# Fitting a Minibinder to a Helical Surface, Edit by Edit

How does a small protein grip a surface that mixes oily side chains with positive charges? Burying hydrocarbon is generally favorable, but the shapes must match, and a charged group gives up its water only at a price. Our target, a reverse transcriptase zinc-binding domain-containing protein from *Dendrobium nobile*, poses this problem with a mostly helical site of leucines and aromatic rings alongside arginines and a lysine.

Target sequence: MGFWLLLSFALSGFIRRSTMTKVTWHKYIWHKKSALRYSVYAWLAFRGGLKTADVLVVRGIIVPNTYYFCHNEKETISHMFFECHYTFDIAKTLLPWMQNLFMRPNIHQLYDLIWENGSIATNRNYYLLTATSMVYFIWRARNDRLFGGIIDCKATTIAKIRRAISIKTHGWKI

Starting minibinder, 69 residues: PLEQYIPYLTEDQQQLLYQIFESLGDPKDIELFLDLVREFIERTKSPLEIKQGYGSIALYEQWKKEQNQ

Computed backbone of the complex, before any changes:
Amino acid sequence: MGFWLLLSFALSGFIRRSTMTKVTWHKYIWHKKSALRYSVYAWLAFRGGLKTADVLVVRGIIVPNTYYFCHNEKETISHMFFECHYTFDIAKTLLPWMQNLFMRPNIHQLYDLIWENGSIATNRNYYLLTATSMVYFIWRARNDRLFGGIIDCKATTIAKIRRAISIKTHGWKI
Amino acid sequence: PLEQYIPYLTEDQQQLLYQIFESLGDPKDIELFLDLVREFIERTKSPLEIKQGYGSIALYEQWKKEQNQ
């Protein structure tokens, strides 16, 4: 927990004091009920900072630039979150209203939809938390496949996300 | 020397900090982020958080050296 307090303090302060504070999506990620760890990864996703093998270039590690969920597309942030049929299936399972969408969204579009549709008091923060949780666990699943040889099925990833949300929302007031 | 504090960060935490440094990119932005780490160090009562803060500052120096190679 302590490291995540450090990061939350430093990143939220940086955003407040930086010329970057004009972006509208910061409110989707840094909200009263956000989970700090998930929010950091979502912040990186919005910035294009979740780097595949390319992030590891600084350490001299060469890995294939192969997309490990569907194997048919280049790995990009917009595809991973959530234009890919694999990750879109995860998203619509956890956010059932997404089954009504004509087009699979990217990360910006998903959060815009949550913000616009979650404005009624029932749970914008819950849907925002669900979205950041999905970003985190999908990113972890991708890294597990690339570096760990661990291939969780879609249902296992969904179960991990549901458990994480249940833990984080324990004791929330309606 | 602050390098002694890097081990108080897990490998995953170190890699996340590298991703943050790369995402910020501009040394002015990274130094602003690290100034906020220093502010956190001054305000926290947790010895572990202080060590992790110092480790984060030292990790930036290590990251910079690796960019020059």

Every structure and binding outcome here is a computer prediction, not a measurement. Each mutant is built on, and compared with, the best design so far, which we call the parent sequence. Edits are always to the binder.

## 1. Q19→M

If Q19→M goes into the binder, is the complex more or less stable?

Result: More stable, by prediction.

In helix 2 of the binder, glutamine only grazes target L44, G49 and L50. Methionine settles against target L44, L50 and K51, and binder D12 gains a salt bridge to target R140. A flexible, nonpolar chain probably suits these leucines better than an amide does. This mutant becomes the parent sequence.

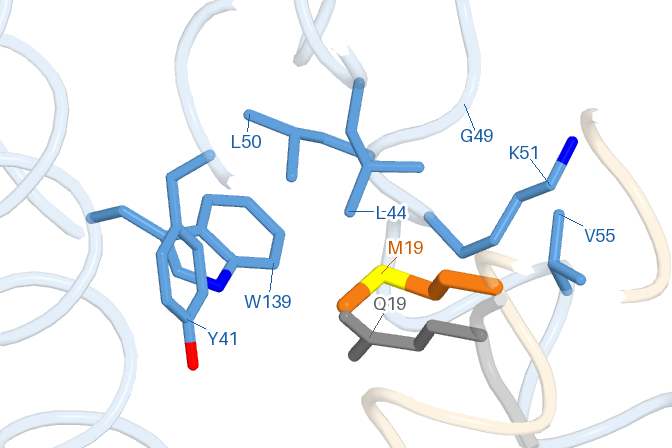
Q19→M near target L44, L50 and K51, with the old side chain gray, the new one orange and target residues blue. Each close-up shows one of several predicted models, with close polar atoms joined by dashes; the description keeps to bonds found in a majority of the models.

## 2. L24→I

What does L24→I do to affinity?

Result: No discernible effect on predicted affinity.

This helix 2 leucine rests on target F14 and W43. Isoleucine keeps only F14, but binder S23 now meets target W43 and binder F33 reaches target F14. The neighbors may compensate for the altered branching. Leucine stays.

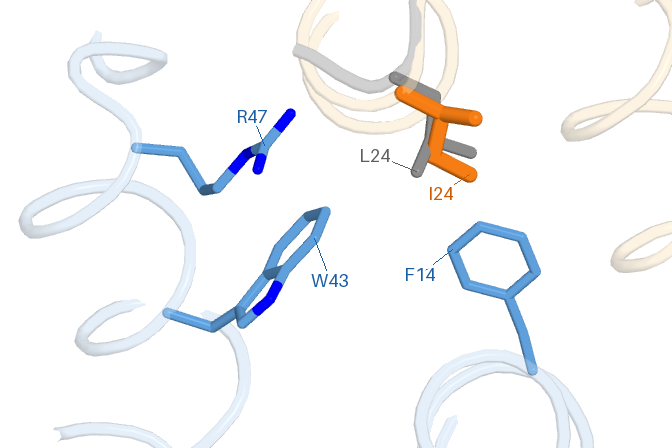
L24→I beside target F14, W43 and R47.

## 3. E22→D + L36→A

Is E22→D + L36→A a help, a hindrance, or neither?

Result: A help to predicted binding.

In helix 2, binder E22 forms salt bridges with target K51 and R59, whereas aspartate merely brushes target V55. In helix 3, alanine keeps leucine's contacts with target A10 and G13 but gives up F14 and R17. Binder V37 also leaves target L6. These losses do not explain the improvement, and neither edit can be credited alone. Both are carried forward.

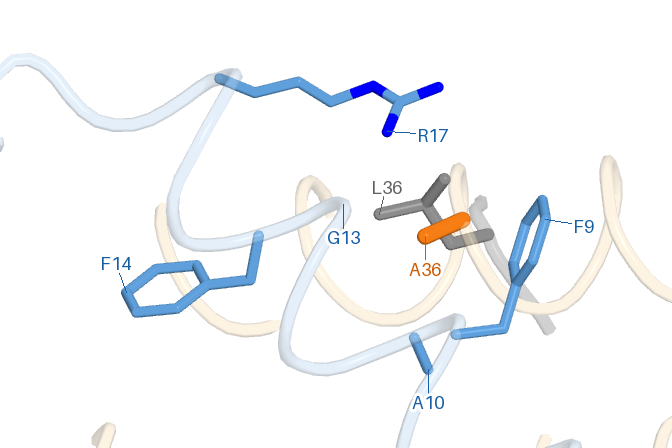
L36→A facing target A10, G13, F14 and R17.

## 4. A36→Q

Would A36→Q make the complex more or less stable?

Result: About equally stable in the model.

Glutamine retains alanine's contacts with target A10 and G13, and extends to pack against target R17 and hydrogen-bond with it. The cost of dehydrating and ordering the longer chain may cancel that gain. We keep alanine.

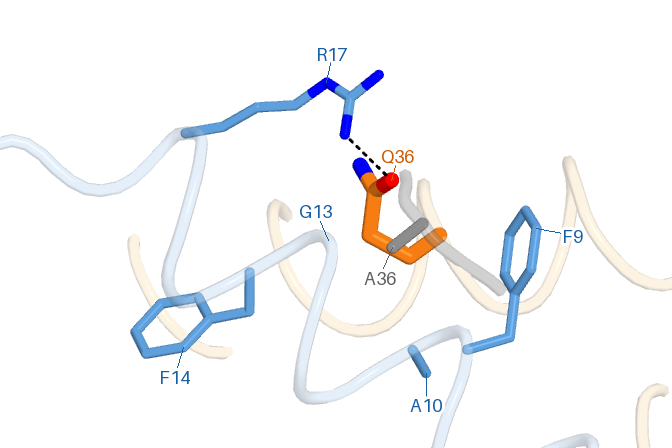
A36→Q with target A10, G13 and R17.

## 5. L9→F + S56→I

How does affinity respond to L9→F + S56→I?

Result: Predicted affinity increases.

Binder position 9, in a loop, lies against target F3 before and after, though now one aromatic ring meets another. In helix 4, serine scarcely reaches target L6, while isoleucine packs against it. Either edit could bury more oily surface, and we cannot separate their shares. Both join the parent sequence.

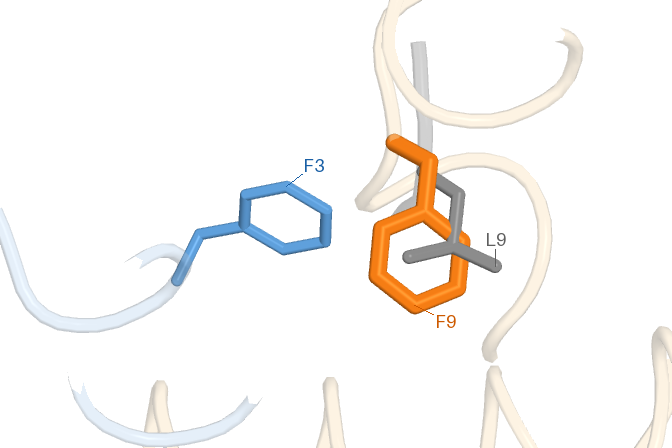
Binder L9→F next to target F3.

## 6. D35→Y

What is your verdict on D35→Y: help, hindrance, or neither?

Result: Neither, really, as computed.

The helix 3 aspartate makes only glancing contact with target R17, and tyrosine lies against it. Aromatic rings often pair well with arginine, but this contact may only repay the loss of a nearby negative charge. The parent sequence stands.

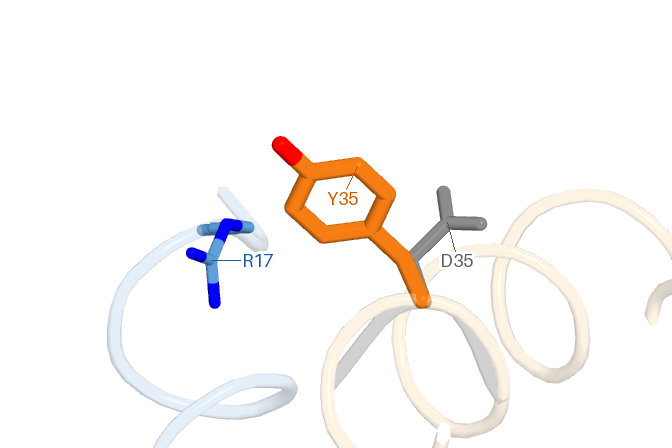
D35→Y alongside target R17.

## 7. L24→Q + F40→V

With L24→Q + F40→V, does the complex gain or lose stability?

Result: It is predicted to be far less stable.

Glutamine hardly engages target F14 and W43, where leucine packs. In helix 3, valine keeps phenylalanine's contacts with target L6 and F9 but loses L5, and binder I20 separates from target L44. Thinner hydrophobic packing is the likely cause, though either edit could dominate. Neither is kept.

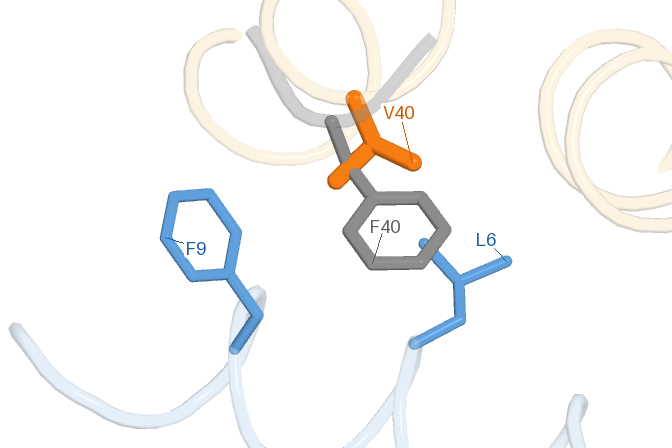
F40→V near target L6 and F9, with the old binder superimposed on the new pose.

## 8. L16→W + L24→M

What happens to affinity with L16→W + L24→M?

Result: Predicted affinity falls sharply.

In the parent sequence, L16 of helix 2 nestles among target F3, W4, L7, V40 and Y41, while L24 meets target F14 and W43. The mutant cannot be placed reliably on the target, so its contacts are unknown. Tryptophan may be too bulky for position 16, but that is conjecture. Both leucines remain.

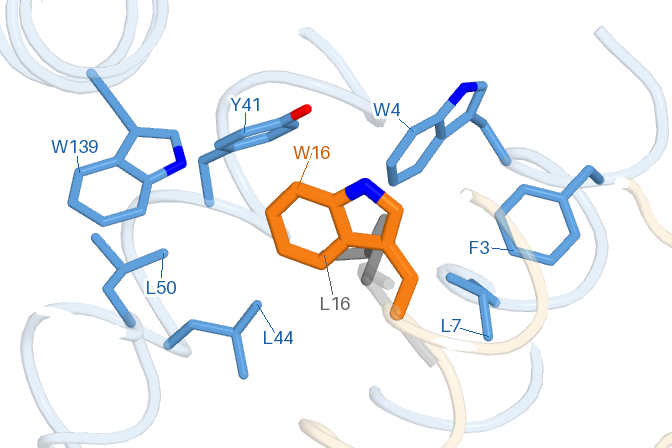
L16→W with target F3, W4, L7 and Y41.

## 9. E39→D

Does E39→D help binding, hinder it, or neither?

Result: Neither, the prediction says.

Both acids, on helix 3, touch target F9 and form a salt bridge with target R17. The flexible arginine presumably accommodates the shorter chain. Glutamate is retained.

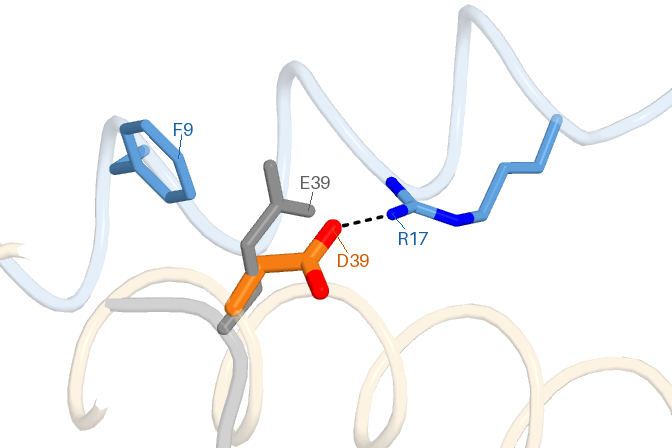
E39→D beside target F9 and R17.

## 10. S23→G

If S23→G enters the binder, is the complex more or less stable?

Result: Less stable, as modelled.

This helix 2 serine hydrogen-bonds to target R17's fellow arginine, R47, through both backbone and side chain. Glycine loses those bonds and only skims target R47 and G49. Target R59 also exchanges its packing with binder Y18 for a salt bridge to binder D22. The missing hydrogen bonds probably matter, and glycine may loosen the helix too. Serine stays.

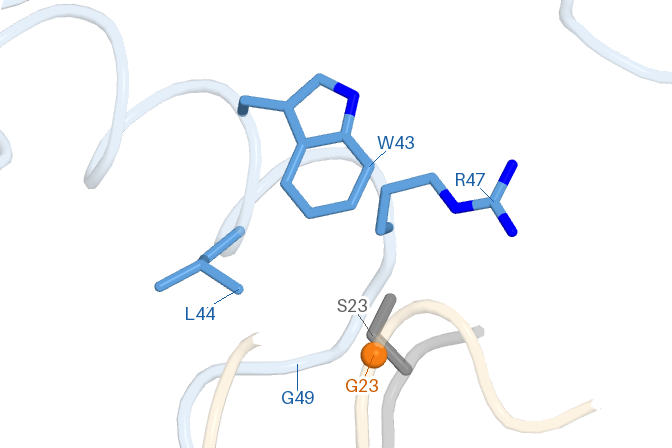
S23→G near target W43, R47 and G49.

## 11. L24→W + D29→Y

How would you expect L24→W + D29→Y to affect affinity?

Result: Computed affinity decreases.

Tryptophan meets target F14 and W43, as leucine does. In helix 3, tyrosine keeps aspartate's contact with target F14 and adds target M20. Binder Q52 gains a hydrogen bond to the backbone of target F3, but binder L16 loses target L7. The added bulk may disturb packing elsewhere, though the contacts do not settle it. We leave both edits behind.

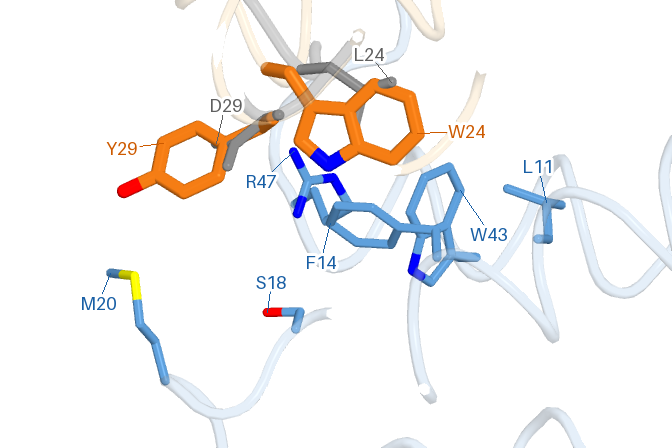
L24→W + D29→Y among target F14, M20 and W43.

## 12. Q13→G + F40→W

Would you call Q13→G + F40→W a help, a hindrance, or neither?

Result: A major hindrance to predicted binding.

Glycine in helix 2 gives up glutamine's contact with target F3. Tryptophan reaches the same partners as phenylalanine, target L5, L6 and F9. Despite new contacts at binder D22, S23 and A36, binder L16 loses target L7 and V40, and binder L17 loses target F3. This end of helix 2 seems less well seated, whether through glycine's flexibility or tryptophan's bulk. The parent sequence is unchanged.

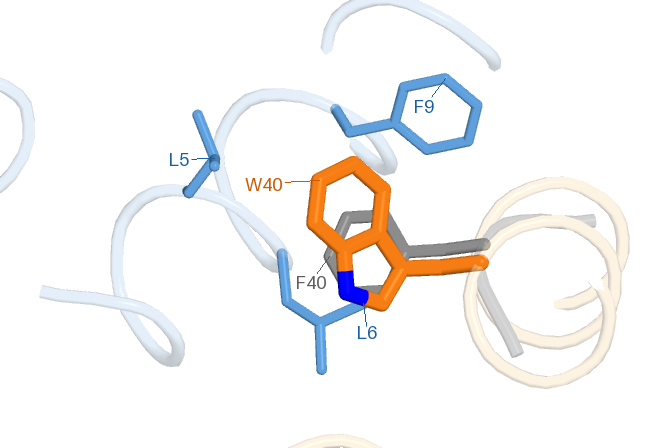
F40→W facing target L5, L6 and F9.

## 13. L24→Y + Q52→E

Is the complex more or less stable with L24→Y + Q52→E?

Result: Much less stable, by prediction.

The binder adopts a different pose. Position 24 moves from target F14 and W43 to L44, and position 52, in helix 4, trades packing on target F3 for a salt bridge with target R37. That new ion pair apparently cannot make up for the original fit. Neither edit goes forward.

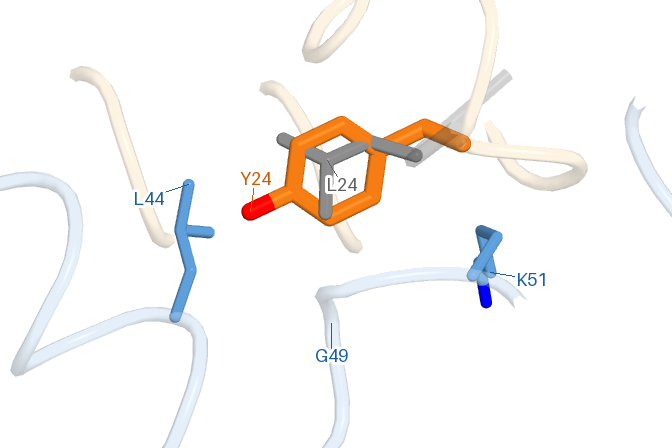
L24→Y near target L44, G49 and K51, with the old binder overlaid on the new pose.

## 14. D12→N + A36→D

What is the effect of D12→N + A36→D on affinity?

Result: Modelled affinity drops steeply.

Neutral asparagine in helix 2 loses the salt bridge to target R140 and finds no lasting replacement. Aspartate at 36 keeps target A10 and G13, adding packing on target F9, a hydrogen bond to the backbone of F14 and a salt bridge with R17. Dehydrating that carboxylate may cost more than these contacts return, or the loss at position 12 may dominate. Both edits are dropped.

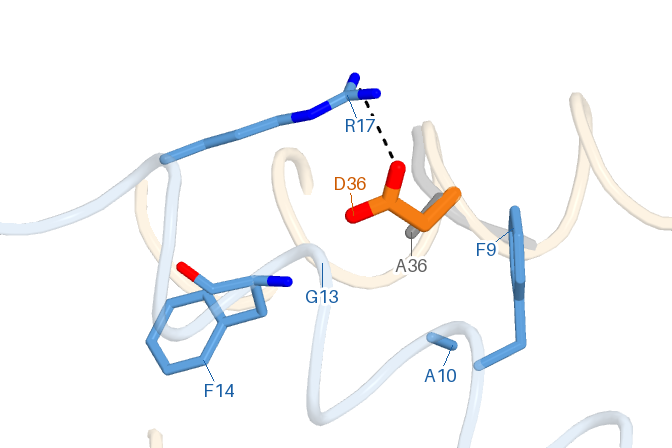
A36→D with target F9, A10, G13, F14 and R17.

## 15. S23→A + A36→F

Help, hindrance, or neither: where does S23→A + A36→F belong?

Result: A hindrance, according to the prediction.

Alanine at 23 keeps the backbone hydrogen bond to target R47 and touches W43, but lacks serine's bonding hydroxyl. Phenylalanine spreads beyond target A10 and G13 onto F9, F14 and R17. Binder I20 gains packing and D22 gains salt bridges, while binder E39 loses its bridge to target R17 and binder Y18 leaves target R59. The missing hydroxyl or crowding around target R17 could be responsible. We keep neither edit.

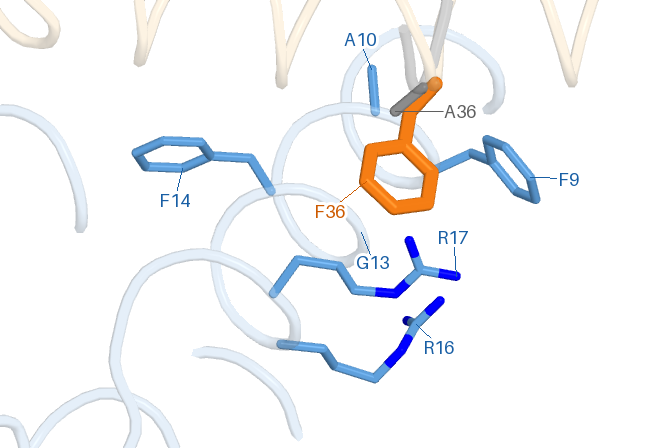
A36→F among target F9, A10, G13, F14 and R17.

## 16. F33→A

Would F33→A leave the complex more or less stable?

Result: Far less stable in the model.

From helix 3, phenylalanine spans target L7, A10, L11 and F14, whereas alanine reaches only A10. The pose shifts, with binder A36 losing target A10 and G13, and binder Y18 losing target R59. Since this edit comes alone, we can infer that the ring helps anchor the binder. Phenylalanine stays.

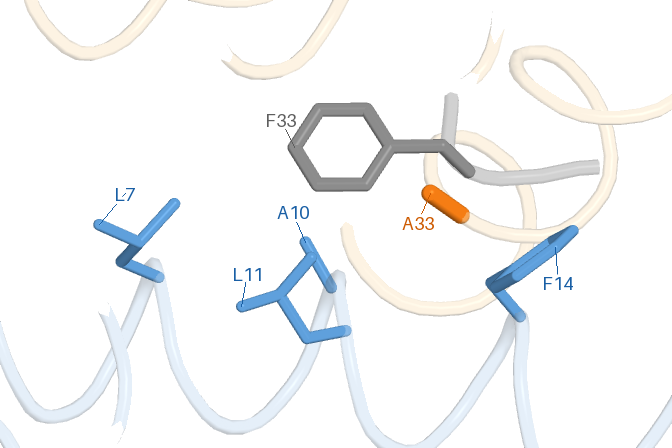
F33→A opposite target L7, A10, L11 and F14.

## What does this target want?

The best design is mutant 5, carrying L9→F + Q19→M + E22→D + L36→A + S56→I. It is predicted to bind far better than the starting design, and its interface is modelled with confidence.

Final sequence: PLEQYIPYFTEDQQQLLYMIFDSLGDPKDIELFLDAVREFIERTKSPLEIKQGYGIIALYEQWKKEQNQ

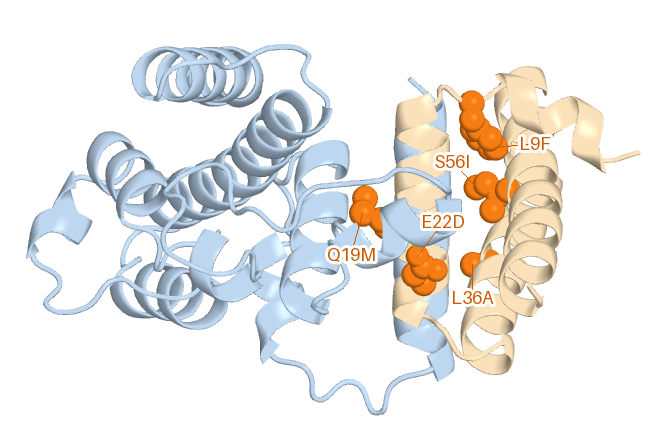
The whole final complex, with the target pale blue, the binder pale orange and side chains that differ from the start as orange spheres.

The predictions favor a well-fitted hydrophobic face. The clearest evidence supports a large nonpolar side chain at binder position 33, here phenylalanine, and methionine at 19 against target L44 and L50. Leucine and isoleucine serve about equally at 24. Paired edits suggest, less directly, keeping binder L16 and F40, and placing phenylalanine at 9 together with isoleucine at 56.

Among polar contacts, the predictions favor serine at 23 for bonding to target R47, and possibly aspartate at 12 for target R140. Either acid at 39 can partner target R17. Alanine suffices at 36, where it arrives together with aspartate at 22, and glutamine is tolerated there.

The predictions argue against alanine at 33 and glycine at 23. Paired edits also warn against glycine at 13, tryptophan at 16, polar or aromatic residues at 24, aspartate or phenylalanine at 36, and resizing position 40. Extra contacts alone do not ensure better predicted binding, so weigh each against the packing and hydration it may disturb.